# Mutating a minibinder against a halobacterial LUD domain

The target was a LUD domain-containing protein from Halobacteria, possibly a single domain of it. Its binding site consisted of an exposed strand flanked by helices and loops.

Target sequence: MTTDSMKSTTEQFVDRLEEFGVSWTITRPDEAETAITSAATTPAVGVSPAIDGVSLPPTVDQALSPSTLDAAATGVTEATLGVADYGSLVIPTTRAGIEPVSLFADQHIAVLSERDIVPGMDDALAERGDAFRTDDWSGIIATGPSATADMGALVTGAHGPKTVHAIIVQS

Starting 73-residue minibinder: SERRARLRADLEEQVRELIRVGREEGLGYLEVIIGDNVLFVQGIPAERLAALEPEPSVEITPDSTTIRAVLPR

The predicted pose of the binder on its target:
Amino acid sequence: MTTDSMKSTTEQFVDRLEEFGVSWTITRPDEAETAITSAATTPAVGVSPAIDGVSLPPTVDQALSPSTLDAAATGVTEATLGVADYGSLVIPTTRAGIEPVSLFADQHIAVLSERDIVPGMDDALAERGDAFRTDDWSGIIATGPSATADMGALVTGAHGPKTVHAIIVQS
Amino acid sequence: SERRARLRADLEEQVRELIRVGREEGLGYLEVIIGDNVLFVQGIPAERLAALEPEPSVEITPDSTTIRAVLPR
């Protein structure tokens, strides 16, 4: 007789986050501002998540410039998907500012809807099915924090953040 | 380290999954740049690949950080 326990997709996702040292919080949409404020090291910059009921706190500067990006300790972005098998965050790159905000600061806070946590890569790519047939697409799949500040092989000065915090929004 | 080796193995498995599933979902071209903890991914649908004439292949740069694949159906 097996004694396996059944884990939800969210439970599987956060178990993998913890395995790679990514911290996380589950929150309601109207509490997301407080969750971001509590987790962020200032100065913070960010791009507003496209998640209903979620707004960035005033302490997160949305006026992105080279100087505010250089000064930021925290970058706040959305993730469009969480992939539970790997503990991976899919970060959109077609929205202005999200790529540098997600990669350059020492801390990345990724905000995602619990509904967008999927079991595996095949589920993640199925969500993009129309884009695969009609449009080019691009993205970043981030797994854990950067192990080193100097990654050498990254594209043009981009390196991953030293710490990552995932805010999972239950609607 | 052991943690780093596990992370690299998981990133490589994600790339293999991207290639396999991309073929199944109709992706014509896939490029993945592999960093320390991130994959930079670009895909072109098969319908939009007509201007490209690549052979089916996976290209790995000398530093083993870039994989390019033409995904025939």

The binder's second strand paired with the target's backbone at G139 and I141, while its first helix lay across target F20, Y86, M121 and L125. Each trial mutated the parent sequence, meaning the best design up to that point. All structures and outcomes came from comparing computed predictions, and none was measured.

## Trial 1: D36I

The D36I variant was predicted to bind the target far worse than the parent sequence. In the binder loop preceding the second strand, D36 had hydrogen-bonded to target S146 and the backbone of A147 and T148. Isoleucine's side chain cannot make those bonds, which may explain why the variant could not be placed reliably. It was discarded.

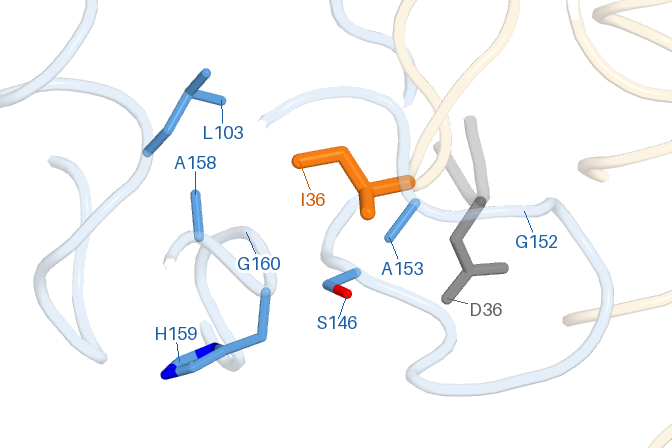
D36I near target S146, H159 and G160, with the old side chain in gray, the new one in orange and target residues in blue. The close-ups each come from a single predicted structure, whose polar contacts are dashed; the text counts only contacts that most of the models share.

## Trial 2: V21Y/L27Y

Against the target, the V21Y/L27Y form performed worse in the predictions and was dropped. On the binder's first helix, V21 had touched target D122 and L125; tyrosine kept only L125, adding a hydrogen bond to its backbone. At binder loop position 27, tyrosine retained leucine's contact with target W137 and also hydrogen-bonded to it. The added bonds may not have repaid the cost of accommodating two rings.

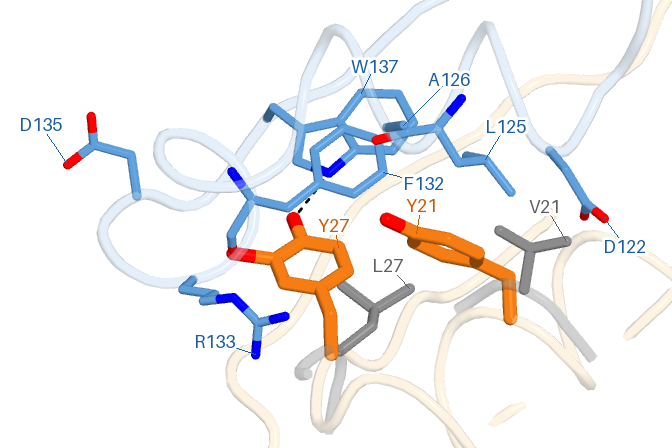
V21Y/L27Y with target D122, L125 and W137.

## Trial 3: D36M

Bearing D36M, the binder was predicted to bind less strongly, so the parent sequence stood. Methionine reached target L103, M151, V155, H159 and G160 but gave up aspartate's hydrogen bonds. Neighboring binder N37 also lost its bonds to target T143 and G144. Hydrophobic contact seemed a poor substitute for this polar network.

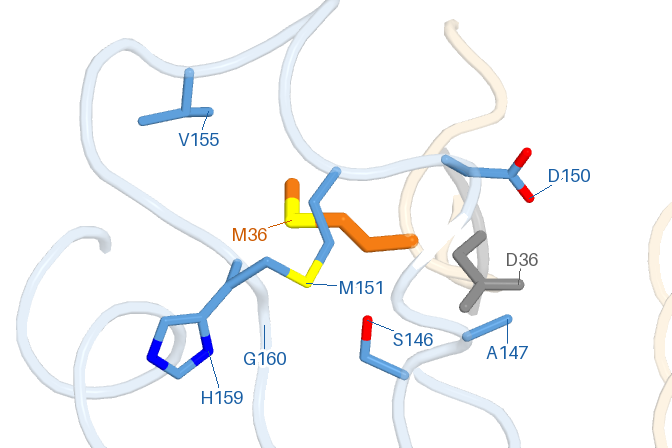
D36M with target S146, M151, V155 and H159.

## Trial 4: E13A/P45V

E13A/P45V rendered the modelled binder far less potent at binding and was rejected. In the binder, first-helix E13 had rested against target Y86, and loop residue P45 against target D135. No dependable bound arrangement emerged. Lost packing or lost proline rigidity could have contributed, but the two could not be separated.

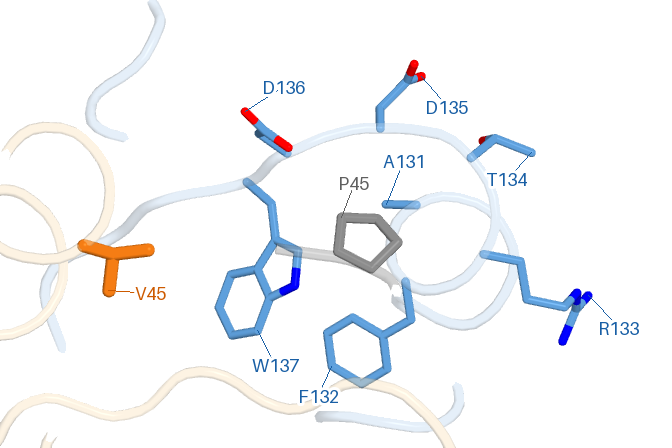
P45V overlaid on the parent's pose, near target D135, D136 and W137.

## Trial 5: E17D/L18V

Following E17D/L18V, the target was predicted to be bound better, and this variant became the parent sequence. On the binder's first helix, D17 kept glutamate's contact with target M121 and added a hydrogen bond to Y86. Binder V18 touched only target M121, whereas leucine had also reached L125 and I141. Elsewhere, binder V41 gained contact with target F132. The shorter side chains may have let the helix settle differently, though neither mutation was tested alone.

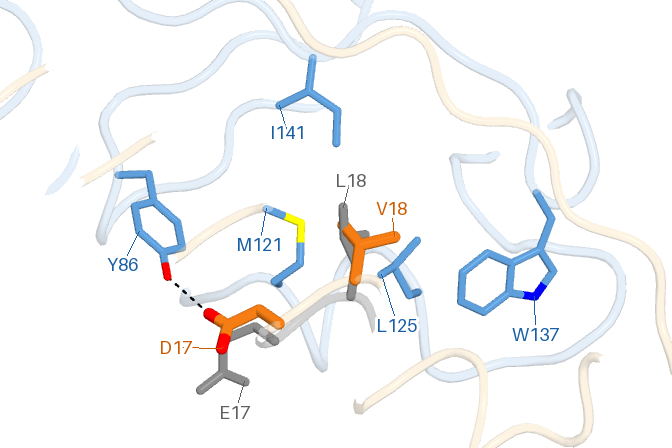
E17D/L18V with target Y86, M121, L125 and I141.

## Trial 6: Q14F/D17F

Q14F/D17F was expected to lower affinity greatly and was not kept. On the binder's first helix, Q14 had hydrogen-bonded to target S88 and T143, and D17 to target Y86. Phenylalanine side chains add bulk and cannot supply these bonds, a plausible reason that no convincing complex was found.

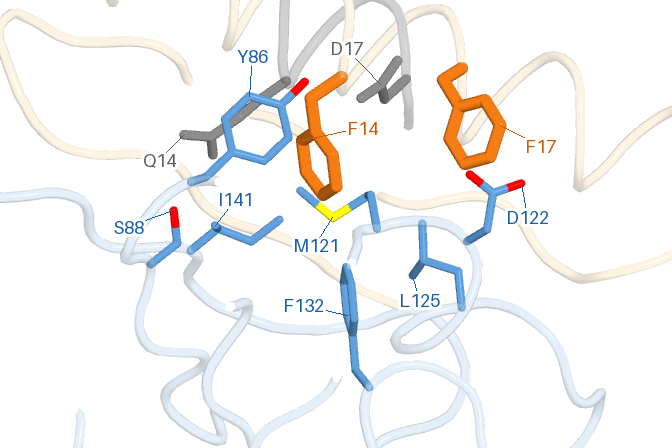
Q14F/D17F overlaid on the parent's pose, near target Y86, S88 and M121.

## Trial 7: L11I/V41E

The L11I/V41E variant bound far worse in the predictions and was set aside. Binder L11, on the first helix, had only grazed target T143. Binder V41, on the second strand, had touched target F132 and paired with the backbone of G139. The variant's placement was uncertain, but burying a charge beside that aromatic ring would probably be costly.

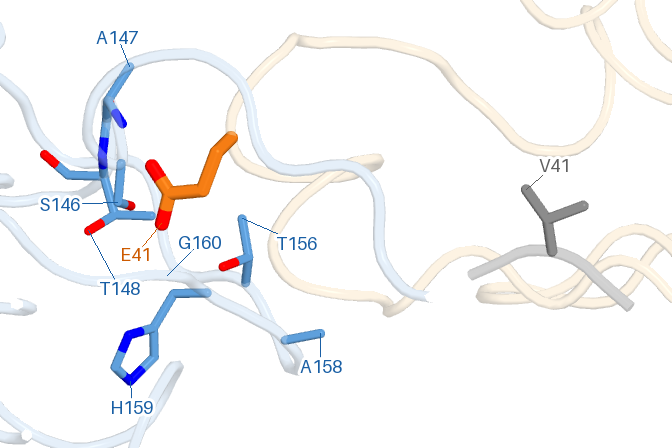
V41E overlaid on the parent's pose, with target S146, T148 and H159.

## Trial 8: R4L/E13P

The R4L/E13P form performed far worse than the parent sequence in modelled binding and was abandoned. Binder R4 had hydrogen-bonded to the backbone of target A147, whereas leucine merely brushed A147 and T148. Binder P13 kept glutamate's contact with target Y86 and added a backbone hydrogen bond to it. However, proline tends to distort helices, so either first-helix mutation could have been responsible.

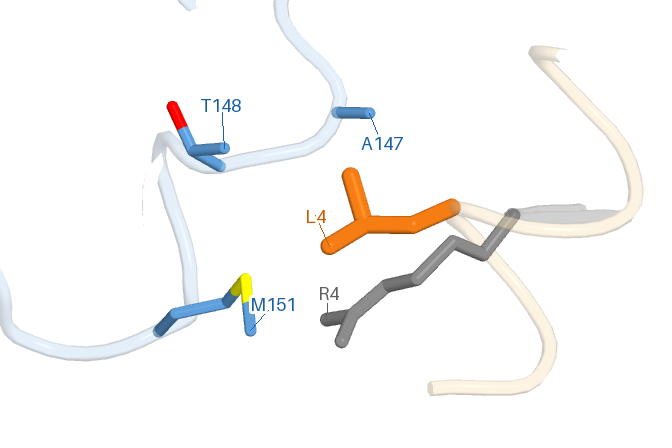
R4L near target A147, T148 and M151, with the parent overlaid on the variant's pose.

## Trial 9: D10I/N37Q

Carrying D10I/N37Q, the binder was predicted to bind much less strongly, and neither mutation was retained. On the binder's first helix, D10 had lain against target F20 and Y86. Binder loop residue N37 had hydrogen-bonded to the backbone of target T143 and G144. Glutamine might have been too long for that site, but no trustworthy pose was available to check this.

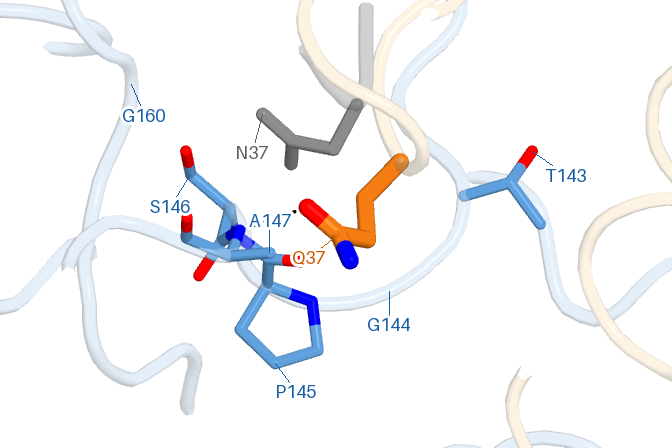
N37Q with target T143, G144, P145 and S146.

## Trial 10: L27A

L27A made the binder less potent in computed binding, leaving the parent sequence unchanged. The binder's loop leucine had leaned on target W137, while alanine met F132 instead. Binder E25 gained a salt bridge with target R133, which apparently did not compensate for the lost tryptophan contact.

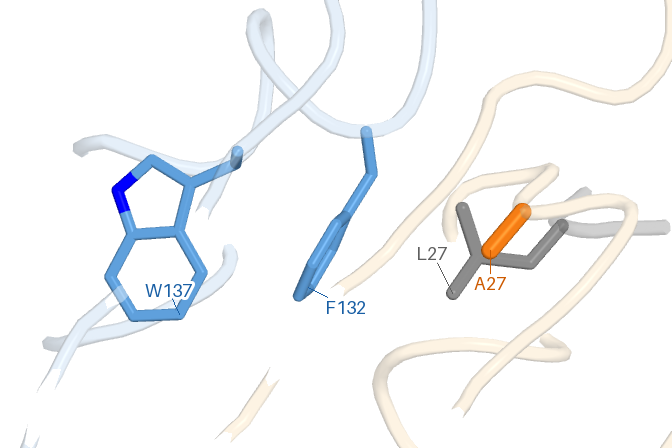
L27A with target F132 and W137.

## Trial 11: R6K/F40Y

After R6K/F40Y, the target was predicted to be bound less well, and the pair was dropped. On the binder's first helix, lysine touched target E19 and F20 but lacked arginine's salt bridge to E19. On the second strand, tyrosine kept phenylalanine's contact with target I140 but lost E99 and L103. Either loss could have mattered.

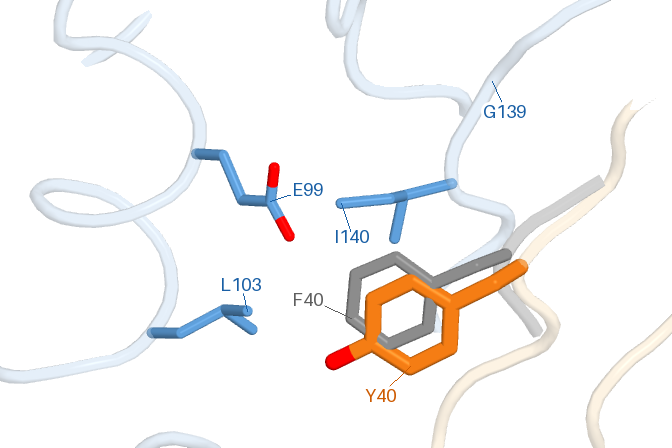
F40Y with target E99, L103 and I140.

## Trial 12: D10S

D10S was expected to raise affinity and joined the parent sequence. Aspartate on the binder's first helix had pressed against target F20 and Y86, whereas serine only skimmed these and T143. Binder R6 also no longer sat close to the like-charged target R16. A small, neutral residue may have suited the aromatic surroundings better than a carboxylate, which is costly to remove from water.

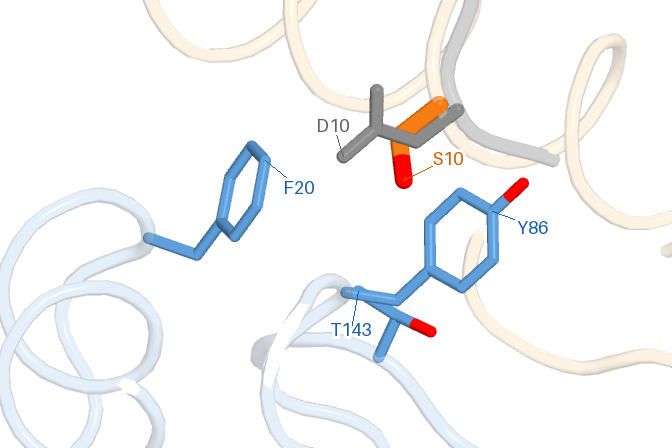
D10S with target F20, Y86 and T143.

## Trial 13: V18E/N37I

The V18E/N37I variant was predicted to bind far worse and was discarded. Binder V18 had nestled against target M121 and L125, an unfavorable setting for a charge. Binder N37 had bonded to the target backbone at T143 and G144, where isoleucine offered no polar side chain. Both explanations remained tentative because the variant found no reliable position.

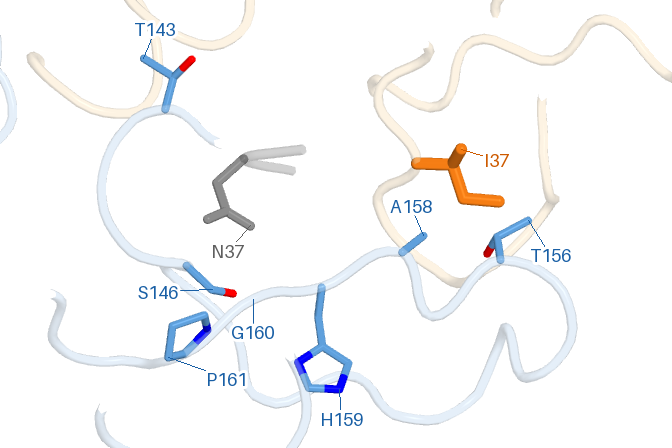
N37I overlaid on the parent's pose, with target T143, S146 and G160.

## Trial 14: F40K/A46P

Against the target, the F40K/A46P form performed better in the predictions and became the parent sequence. On the binder's second strand, lysine lost phenylalanine's contact with target L103 but kept I140 and formed a salt bridge with E99. Binder V21, L30 and V41 also gained contact with target W137. Position 46, in the binder's second helix, made no persistent target contact before or after. The salt bridge was a plausible cause, although proline may have helped indirectly.

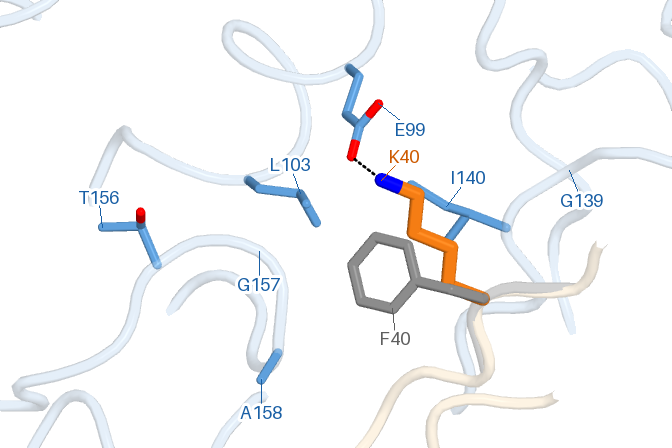
F40K with target E99, L103 and I140.

## Trial 15: L27A

Bearing L27A in this newer background, the binder was predicted to bind much less strongly, and the mutation was rejected. Binder position 27 again exchanged target W137 for F132, and this time binder V21 and L30 lost W137 too. Leucine appeared to support a hydrophobic cluster, which could explain the larger penalty.

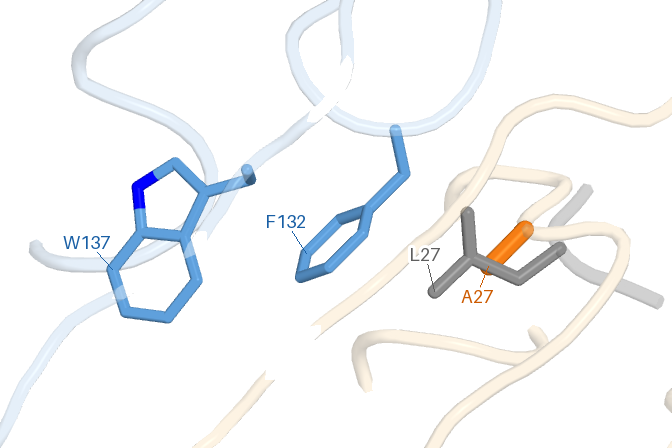
L27A beside target F132 and W137.

## Trial 16: L27A/D36P

L27A/D36P left the modelled binder far less potent at binding and was not adopted. Alanine once more met target F132 instead of W137. Proline lightly touched target S146 and H159, losing aspartate's hydrogen bonds to S146, A147 and T148. Since L27A alone had incurred a large penalty, proline's share was unclear.

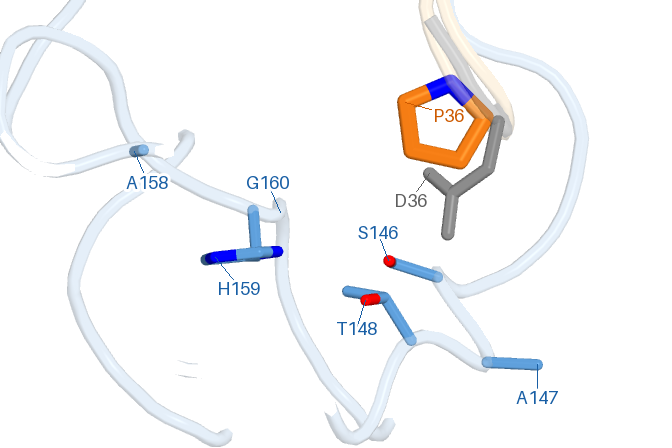
D36P with target S146, A147, T148 and H159.

## What the target wants from a binder

The best design carried D10S/E17D/L18V/F40K/A46P. It formed a confidently predicted interface and was expected to bind far better than the starting design.

Final sequence: SERRARLRASLEEQVRDVIRVGREEGLGYLEVIIGDNVLKVQGIPPERLAALEPEPSVEITPDSTTIRAVLPR

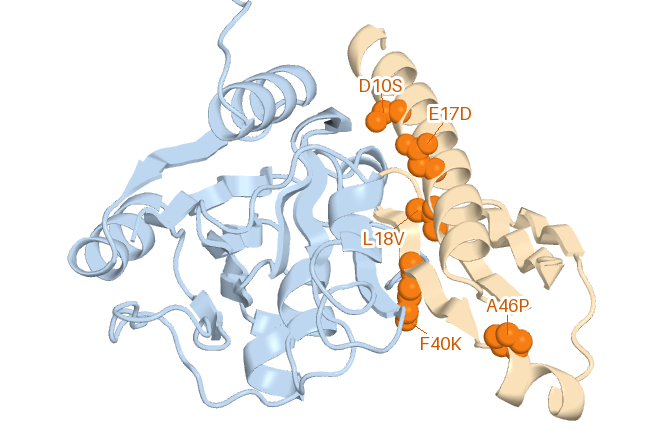
The final complex, with the target in pale blue, the binder in pale orange and side chains that differ from the start as orange spheres.

The predictions favored a binder whose residues 37 to 43 paired with the target backbone from T143 to W137. Beside that pairing, they favored short polar residues, binder D36 and probably N37, to hydrogen-bond with the target's T143 to T148 loop. Target W137 was best served by aliphatic side chains, most clearly binder L27, accompanied by V21, L30 and V41. Lysine at binder position 40, introduced together with P46, complemented target E99.

Along the binder's first helix, the preferred design had a small, neutral residue at position 10, hydrogen-bonding side chains at 14 and 17, and a compact hydrophobic one at 18. The predictions argued against hydrophobic replacements for binder D36 and against shortening L27 to alanine. Less directly, paired mutations cautioned against aromatic rings at binder positions 14, 17, 21 and 27, negative charges at 18 and 41, and proline within the first helix.